The surface this nanobody covers lies near the N-terminus of a helix-turn-helix domain-containing protein from Alphaproteobacteria. It takes in a proline-rich loop and the helices beside it, where acidic and nonpolar side chains sit close together. Every structure and outcome below is a model's prediction, plausible but untested by experiment.

Target: MTRSQAHAKLPGAFPKPTAQVEPFVEALGFEDALRFLDAFGGTEVYIPENPKGRGEVEKLLGREKAKMLAGQMHRIPARIPTAKAWRARAHRSKGLPVVEIARILGVTDFSVRRYLRWVTPPSDPNQPGLF

Starting nanobody: QVQLQESGGGLVQAGESLRLSCAASGGTSSLKILGWFRQAPGKEREFVASILWSGSSTYAMDFVKGRFTISRDNSKNTLYLQMNSLKPEDTAVYYCAADRAFFTGEPPERYDYWGQGTQVTVSS

This is the structural model for those sequences.
């Protein structure tokens, strides 16, 4: 039933979100969830129930997306997740090179390559040496 | 149990349009993604397009961009595929599929719920 994401991934498709990323994808969609996490990951950001044109989230995503995100507040931690592994995989699926992803995430090329390996688990249980 | 039922298939001439519908019932609050697939005679079932249940995001294959539009009616448990500028190469059985996990652009094996399919035939 389940297939390795590396073997079946279509071009430009987004990776499966982690549990921490899911509320953002549900409210914003995959593209705007990535934009939001790139901008606000690791920070505490104010998400008013009724945006009035002054908020950082509303400036980035528009009023309607800010309201949809506010509707998910009960599922969102006070500190926005950095979600670097998911963001690395998402940017890679859009065709960005490792060097550029590293700049976006504020990490080394080595860290990006490590994040990308996590999306390619072994599909063969007899494959030796993979831990 | 989630059930999906396609409708709207038929025989059309090249250049014409069709709109496919997929009615979802049973436990639909657990669904996160909906999609359309197609299978031409002698070929593997292939992904066409998907949409999040919330409607916040869509994904479609390049070979149908500009011609097919996936959509969902928020007030109904219904998925649509608007197919314009149909070509004989679009002839296939079209399937509605759904899953409880969030993803995009995944192969048919990833989806847990399937309809029975509706035939679309495009004559030249």
């Amino acid at each position: 039933m389940t297939r390795s994401q590396a073997h079946a991934k279509l071009p430009g498709a987004f990776p499966k979100p982690t549990a921490q990323v899911e509320p953002f994808v549900e409210a914003l969609g995959f593209e705007d969830a990535l934009r939001f996490l790139d901008a606000f990951g690791g920070t505490e950001v104010y998400i008013p129930e009724n945006p009035k044109g002054r908020g950082e989230v509303e400036k980035l995503l528009g009023r309607e997306k800010a309201k949809m995100l506010a509707g998910q507040m009960h599922r969102i931690p006070a500190r926005i997740p950095t979600a670097k592994a998911w963001r690395a995989r998402a940017h890679r699926s859009k065709g960005l090179p490792v060097v550029e992803i590293a700049r976006i995430l504020g990490v080394t090329d080595f860290s990006v390559r490590r994040y990308l390996r996590w999306v390619t688990p072994p599909s063969d249980p007899n494959q030796p040496g993979l831990f | 149990q989630v059930q999906l039922q396609e409708s709207g298939g038929g025989l059309v001439q090249a250049g014409e349009s069709l709109r496919l519908s997929c009615a979802a019932s049973g436990g639909t609050s657990s669904l996160k993604i909906l999609g359309w697939f197609r299978q031409a005679p002698g070929k593997e079932r292939e992904f066409v397009a998907s949409i999040l249940w919330s409607g916040s995001s869509t994904y479609a294959m390049d070979f149908v961009k500009g011609r097919f539009t996936i959509s969902r009616d928020n007030s109904k448990n219904t998925l649509y595929l608007q197919m314009n500028s149909l070509k004989p190469e679009d002839t296939a059985v079209y399937y509605c599929a759904a899953d409880r996990a969030f993803f995009t652009g995944e192969p048919p094996e990833r989806y847990d719920y399937w309809g029975q399919g509706t035939q679309v035939t495009v004559s030249s």

Residues are numbered sequentially along each chain, without an antibody numbering scheme. Each round mutates the parent, the best design so far, and is compared with it. Mutated residues always belong to the binder, and the partners named for them belong to the target.

Round 1 tries Tyr59Lys/Phe102Asp, which is computed to be strongly unfavorable. In the parent, CDR2's Tyr59 hydrogen-bonds to the Pro11 backbone and rests on Gly12 and Ala13, while CDR3's Phe102 lies against Pro17, Glu22, Val25 and Glu26. The variant has no reliable pose. Both rings give way to charges, and the aspartate would probably be repelled by the two glutamates.

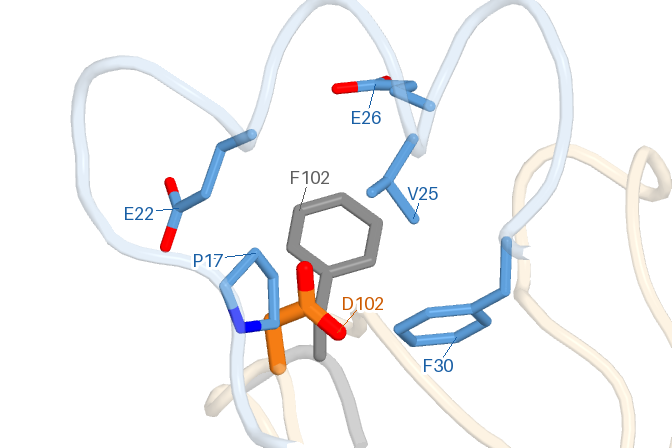
Phe102Asp laid onto the parent's pose near Pro17, Glu22, Val25 and Glu26, with the old side chain gray, the new one orange and target residues blue. These views use one predicted model apiece and draw its polar contacts as dashes; only those that persist from model to model count as bonds in the text.

In round 2, Phe102Ile/Gly105Ala is computed to be favorable and becomes the parent. Ile102 keeps Pro17, Glu22 and Glu26 and trades Val25 for Phe30. Ala105, in CDR3, only grazes Leu10, losing glycine's backbone hydrogen bond. The pose shifts: binder Leu52 reaches Val25, and binder Glu106 loses its salt bridge to Lys9. These mixed changes don't clearly explain the gain.

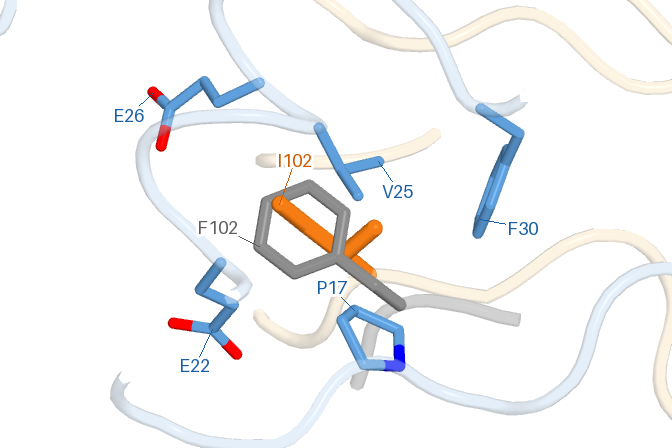
Phe102Ile with target Pro17, Glu22, Val25, Glu26 and Phe30.

Leu52Asn/Ile102His, in round 3, is computed to be very unfavorable. The parent's Leu52, in CDR2, touches Val25 and Phe30, and Ile102 shares Phe30. The model cannot place the variant with confidence, perhaps because polar groups shed water here without finding good partners.

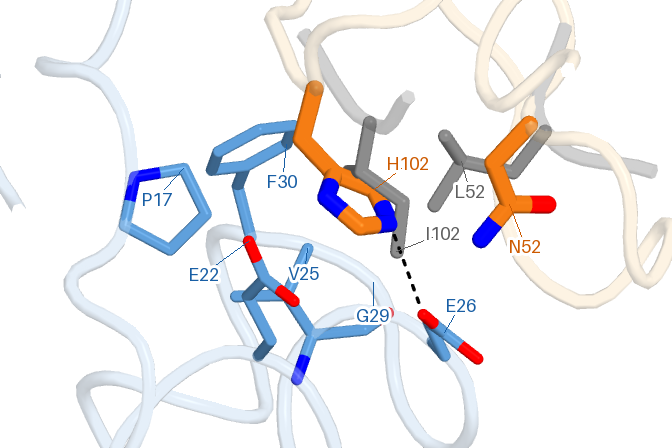
Leu52Asn and Ile102His near target Pro17, Val25, Glu26 and Phe30.

Round 4 brings Leu52Ile/Thr104Val, computed to be unfavorable by a wide margin. No dependable pose emerges. Isoleucine branches closer to the backbone than leucine and may fit Val25 and Phe30 less well. In CDR3, Thr104 had touched Ala13 and hydrogen-bonded to the Phe14 backbone; valine keeps its shape but lacks its hydroxyl.

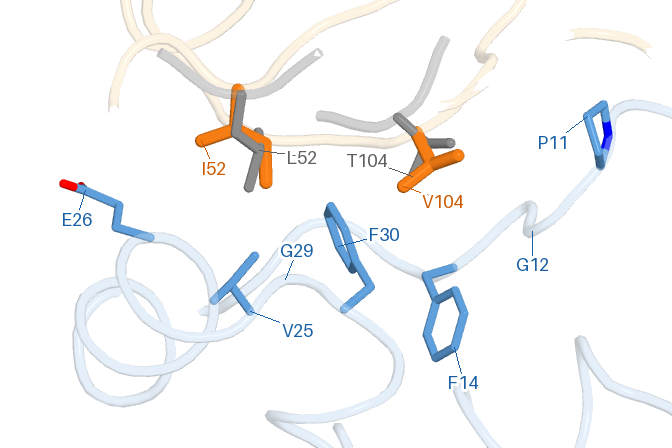
Leu52Ile and Thr104Val near target Phe14, Val25 and Phe30.

For round 5's Lys32Thr/Glu106Ser, the computed effect is sharply unfavorable. CDR1's Lys32 had formed a salt bridge with Glu26, although it also sat near the like-charged Arg75, and CDR3's Glu106 had hydrogen-bonded to His7. The variant's placement is uncertain, and the shorter side chains plausibly cannot reach those partners.

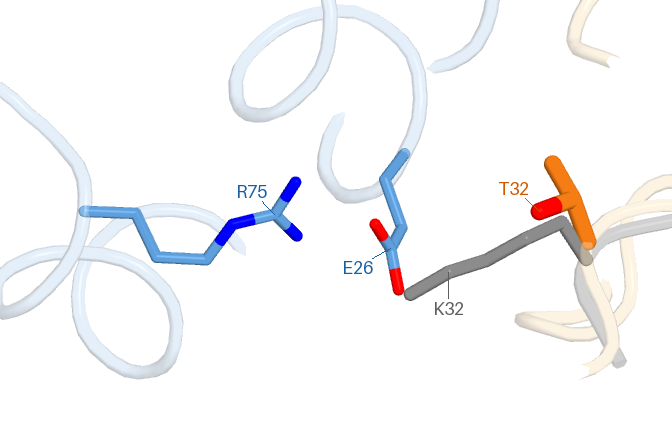
Lys32Thr laid onto the parent's pose, with target Glu26 and Arg75.

Round 6, Ile102Arg/Arg110Gln, is computed to be highly unfavorable. Arginine at 102 could in principle pair with Glu22 or Glu26, and glutamine removes a CDR3 charge near Lys16, yet no convincing complex forms. Isoleucine's nonpolar contact with Pro17 and Phe30 may matter more than matching charges.

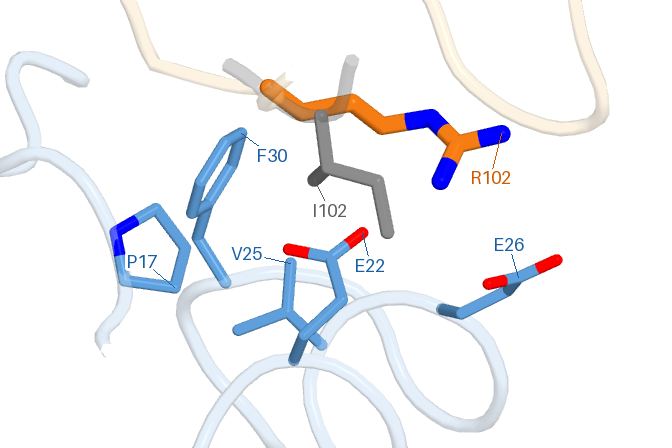
Ile102Arg among target Pro17, Glu22, Glu26 and Phe30.

Ser56Asn/Tyr59Trp follows in round 7 and is computed to be strongly unfavorable, with no settled pose. CDR2's Ser56 had hydrogen-bonded to the backbone of Val25, Glu26 and Gly29, and Tyr59 to that of Pro11. Both replacements can donate hydrogen bonds, but probably from unsuitable positions.

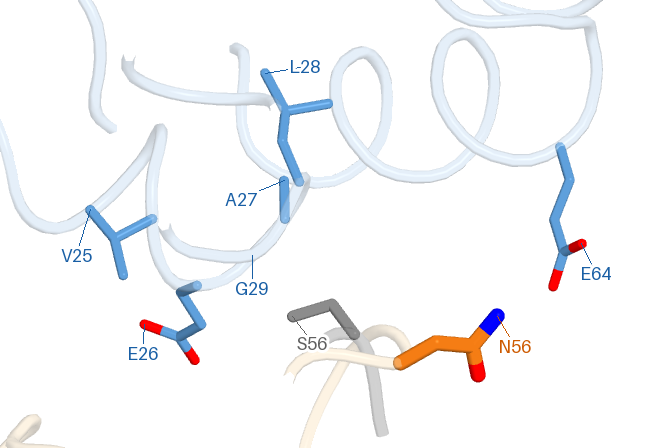
Ser56Asn laid onto the parent's pose beside target Val25, Glu26, Leu28 and Gly29.

Round 8 pairs Ser56Leu/Arg110Ser, a change computed to be favorable, and both mutations are carried forward. Leu56 gives up serine's hydrogen bonds and lies against Leu28 and Gly29. Ser110 makes no lasting contact, but the like-charge pairing with Lys16 is gone, as is that between binder Lys32 and Arg75. Nonpolar packing, reduced repulsion or both could account for the gain.

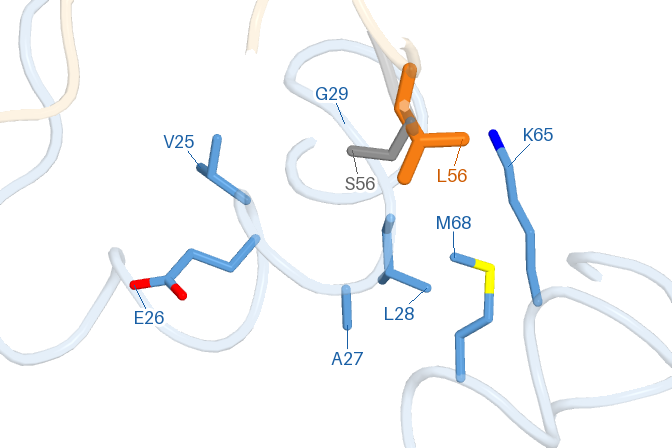
Ser56Leu with target Glu26, Leu28, Gly29 and Lys65.

In round 9, Leu56Ile/Ile102Asn is computed to be heavily unfavorable, leaving the pose unresolved. Isoleucine reshapes the side chain that covered Leu28 and Gly29. Asparagine puts an amide where Ile102 met Pro17, Glu26 and Phe30, likely a poor match for that partly nonpolar patch.

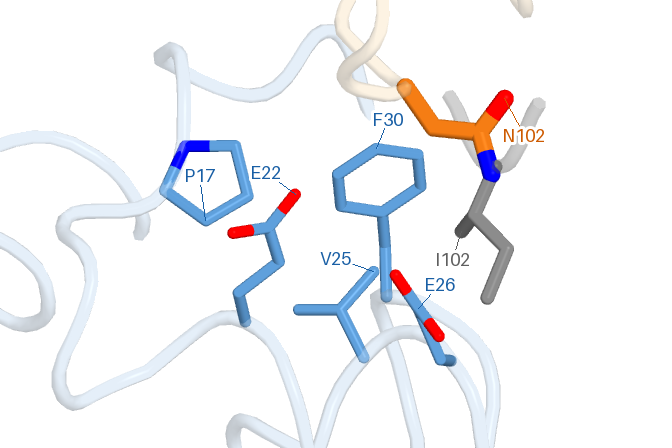
Ile102Asn near target Pro17, Glu26 and Phe30.

Ile102Leu/Thr104Leu, the pair in round 10, is computed to be favorable and makes the new parent. Leu102 keeps Pro17 and moves from Glu26 and Phe30 to Glu22 and Val25. Leu104 takes over Phe30, giving up threonine's Ala13 contact and Phe14 hydrogen bond. Binder Phe47 and Tyr59 also settle against Leu10, with Tyr59 bonding to its backbone. The two leucines seem to share the nonpolar surface well, though neither is tested alone.

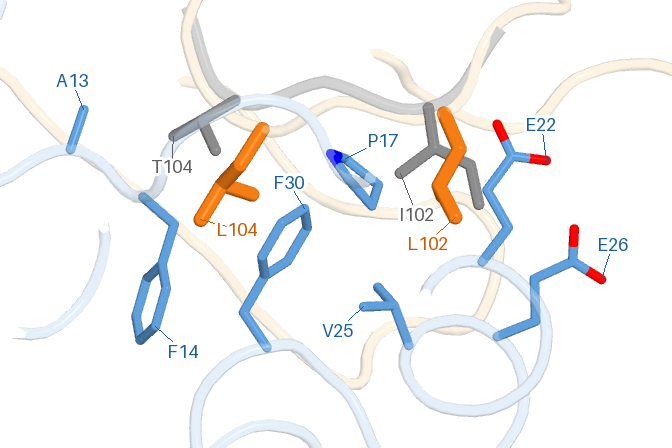
Ile102Leu and Thr104Leu with target Phe14, Pro17, Glu22, Val25 and Phe30.

Round 11 tests Leu56Ile/Phe103Glu, and the computed result is very unfavorable. CDR3's Phe103 had lain against Lys16. Glutamate might have formed a salt bridge there, but the model finds no trustworthy pose. Losing the ring may be costly, or isoleucine may fit poorly on Leu28 and Gly29, a possibility shared with round 9.

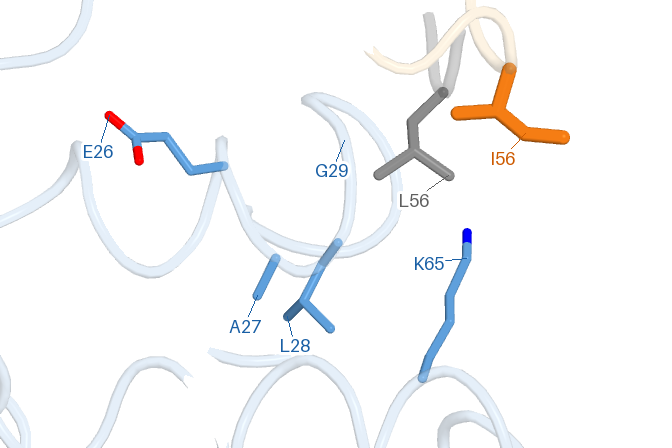
Leu56Ile laid onto the parent's pose near target Leu28 and Gly29.

With Tyr59Phe/Glu106Gln, round 12 is computed to be markedly unfavorable. Phe59 still lies along the loop, touching Leu10, Gly12 and Ala13, but tyrosine's hydrogen bonds to the Leu10 and Pro11 backbone vanish. Gln106 fails to keep glutamate's bond to His7. Since the ring stays in contact, the missing hydrogen bonds are the likely cost.

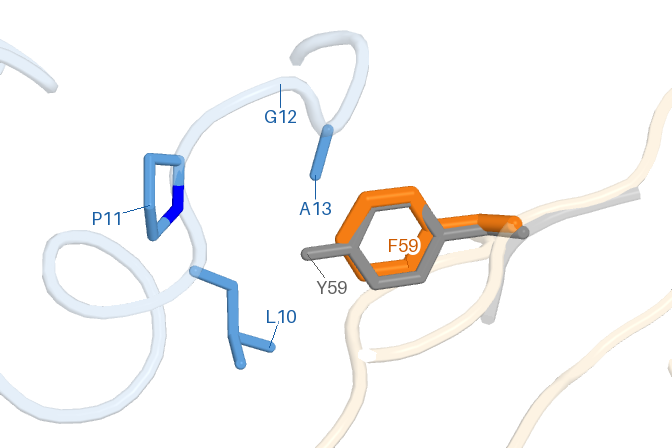
Tyr59Phe along target Leu10, Pro11, Gly12 and Ala13.

Round 13's Leu52Val/Ser57Gly is computed to be deeply unfavorable and yields no firm pose. Both parent residues touch Phe30, and Ser57, in CDR2, also hydrogen-bonds to its backbone. Trimming them probably loosens the fit around that residue, and glycine may make the loop floppier.

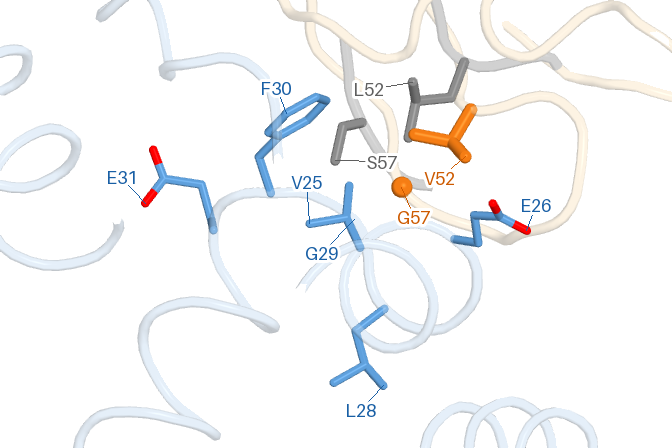
Leu52Val and Ser57Gly near target Gly29, Phe30 and Glu31.

In round 14, Lys32Glu/Leu104Glu is computed to be strongly unfavorable. The model cannot dock it reliably. Glu32 would turn the salt bridge with Glu26 into a repulsion, and Glu104 would set a charge where leucine covered Phe30. Either could explain the loss.

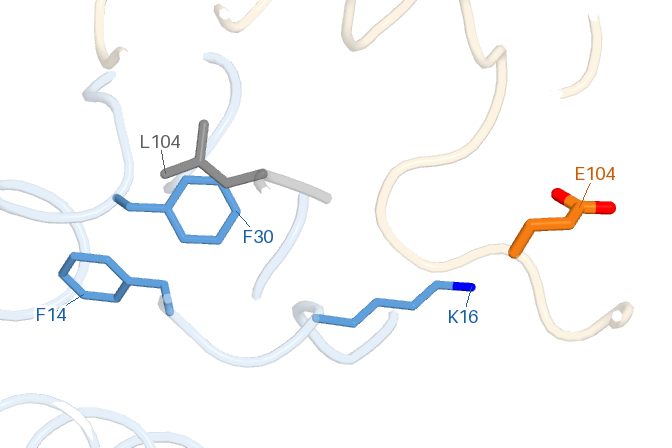
Leu104Glu laid onto the parent's pose near target Phe14, Lys16 and Phe30.

Ser57Gln/Leu102Tyr, in round 15, is computed to be unfavorable to a large degree. Gln57 keeps serine's Phe30 contacts and adds a hydrogen bond to the Glu31 backbone. Tyr102 keeps leucine's partners and adds one to Glu26. Binder Tyr59 does lose its bond to Leu10, but the contacts hardly explain so large a drop.

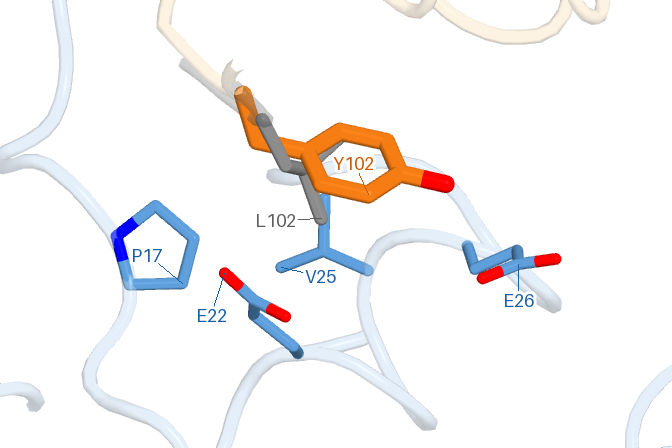
Leu102Tyr with target Pro17, Glu22, Val25 and Glu26.

Round 16 makes Ser57Asp/Tyr59Asn, computed to be severely unfavorable, with no credible pose. Aspartate replaces the serine bonded to Phe30 and brings negative charge near Glu31. Asparagine is probably too short to reproduce tyrosine's packing and hydrogen bonds along Leu10 and Pro11.

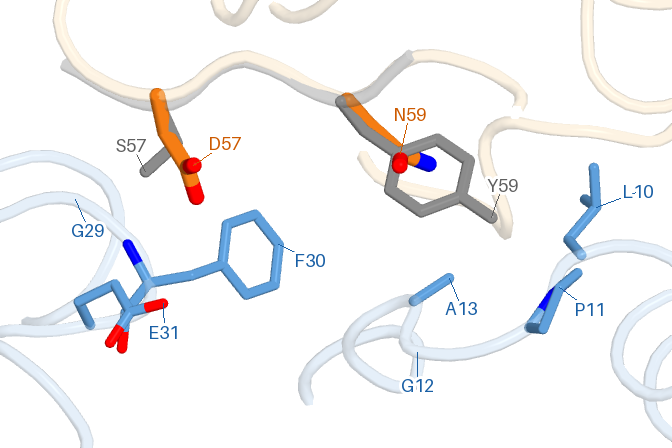
Ser57Asp and Tyr59Asn laid onto the parent's pose near target Leu10, Pro11, Phe30 and Glu31.

The best design is the one from round 10, carrying Ser56Leu/Phe102Leu/Thr104Leu/Gly105Ala/Arg110Ser relative to the start. It is computed to be far more favorable than the starting nanobody, and its interface is predicted with confidence.

Final nanobody: QVQLQESGGGLVQAGESLRLSCAASGGTSSLKILGWFRQAPGKEREFVASILWSGLSTYAMDFVKGRFTISRDNSKNTLYLQMNSLKPEDTAVYYCAADRALFLAEPPESYDYWGQGTQVTVSS

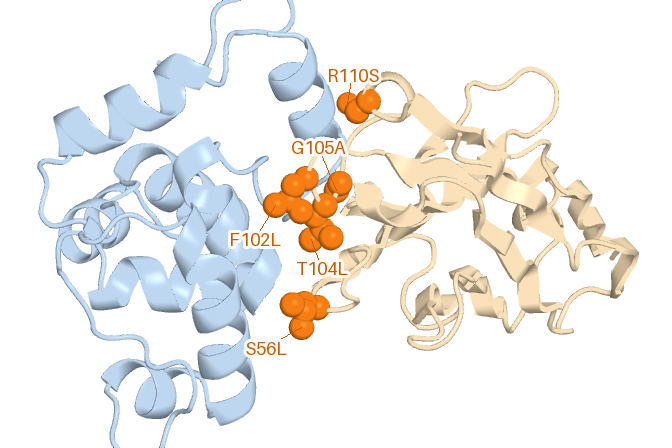
The final complex, with the target pale blue, the binder pale orange and side chains that differ from the start as orange spheres.

Because mutations came in pairs, lessons about single positions are inferences. The predictions favor leucines over the target's nonpolar patch: binder positions 52 and 104 on Phe30, 56 on Leu28 and Gly29, and 102 on Pro17, Glu22 and Val25. Along the target's loop, they favor Tyr59, whose ring packs while its hydroxyl can bond to the backbone, with framework Phe47 and Met61 also covering Leu10. Around this core, they favor binder Lys32 paired with Glu26, Ser57 on the Phe30 backbone, Phe103 against Lys16 and Glu106 at His7. A small, neutral serine suits position 110, where it hydrogen-bonds to Arg3 in the final model.

The predictions argue against charged or polar side chains at 102, despite the nearby glutamates, and against added negative charge at 32, 57, 103 or 104. Shape appears to count too: every variant with isoleucine or valine replacing leucine at 52 or 56 fares much worse, as does every one that replaces Tyr59.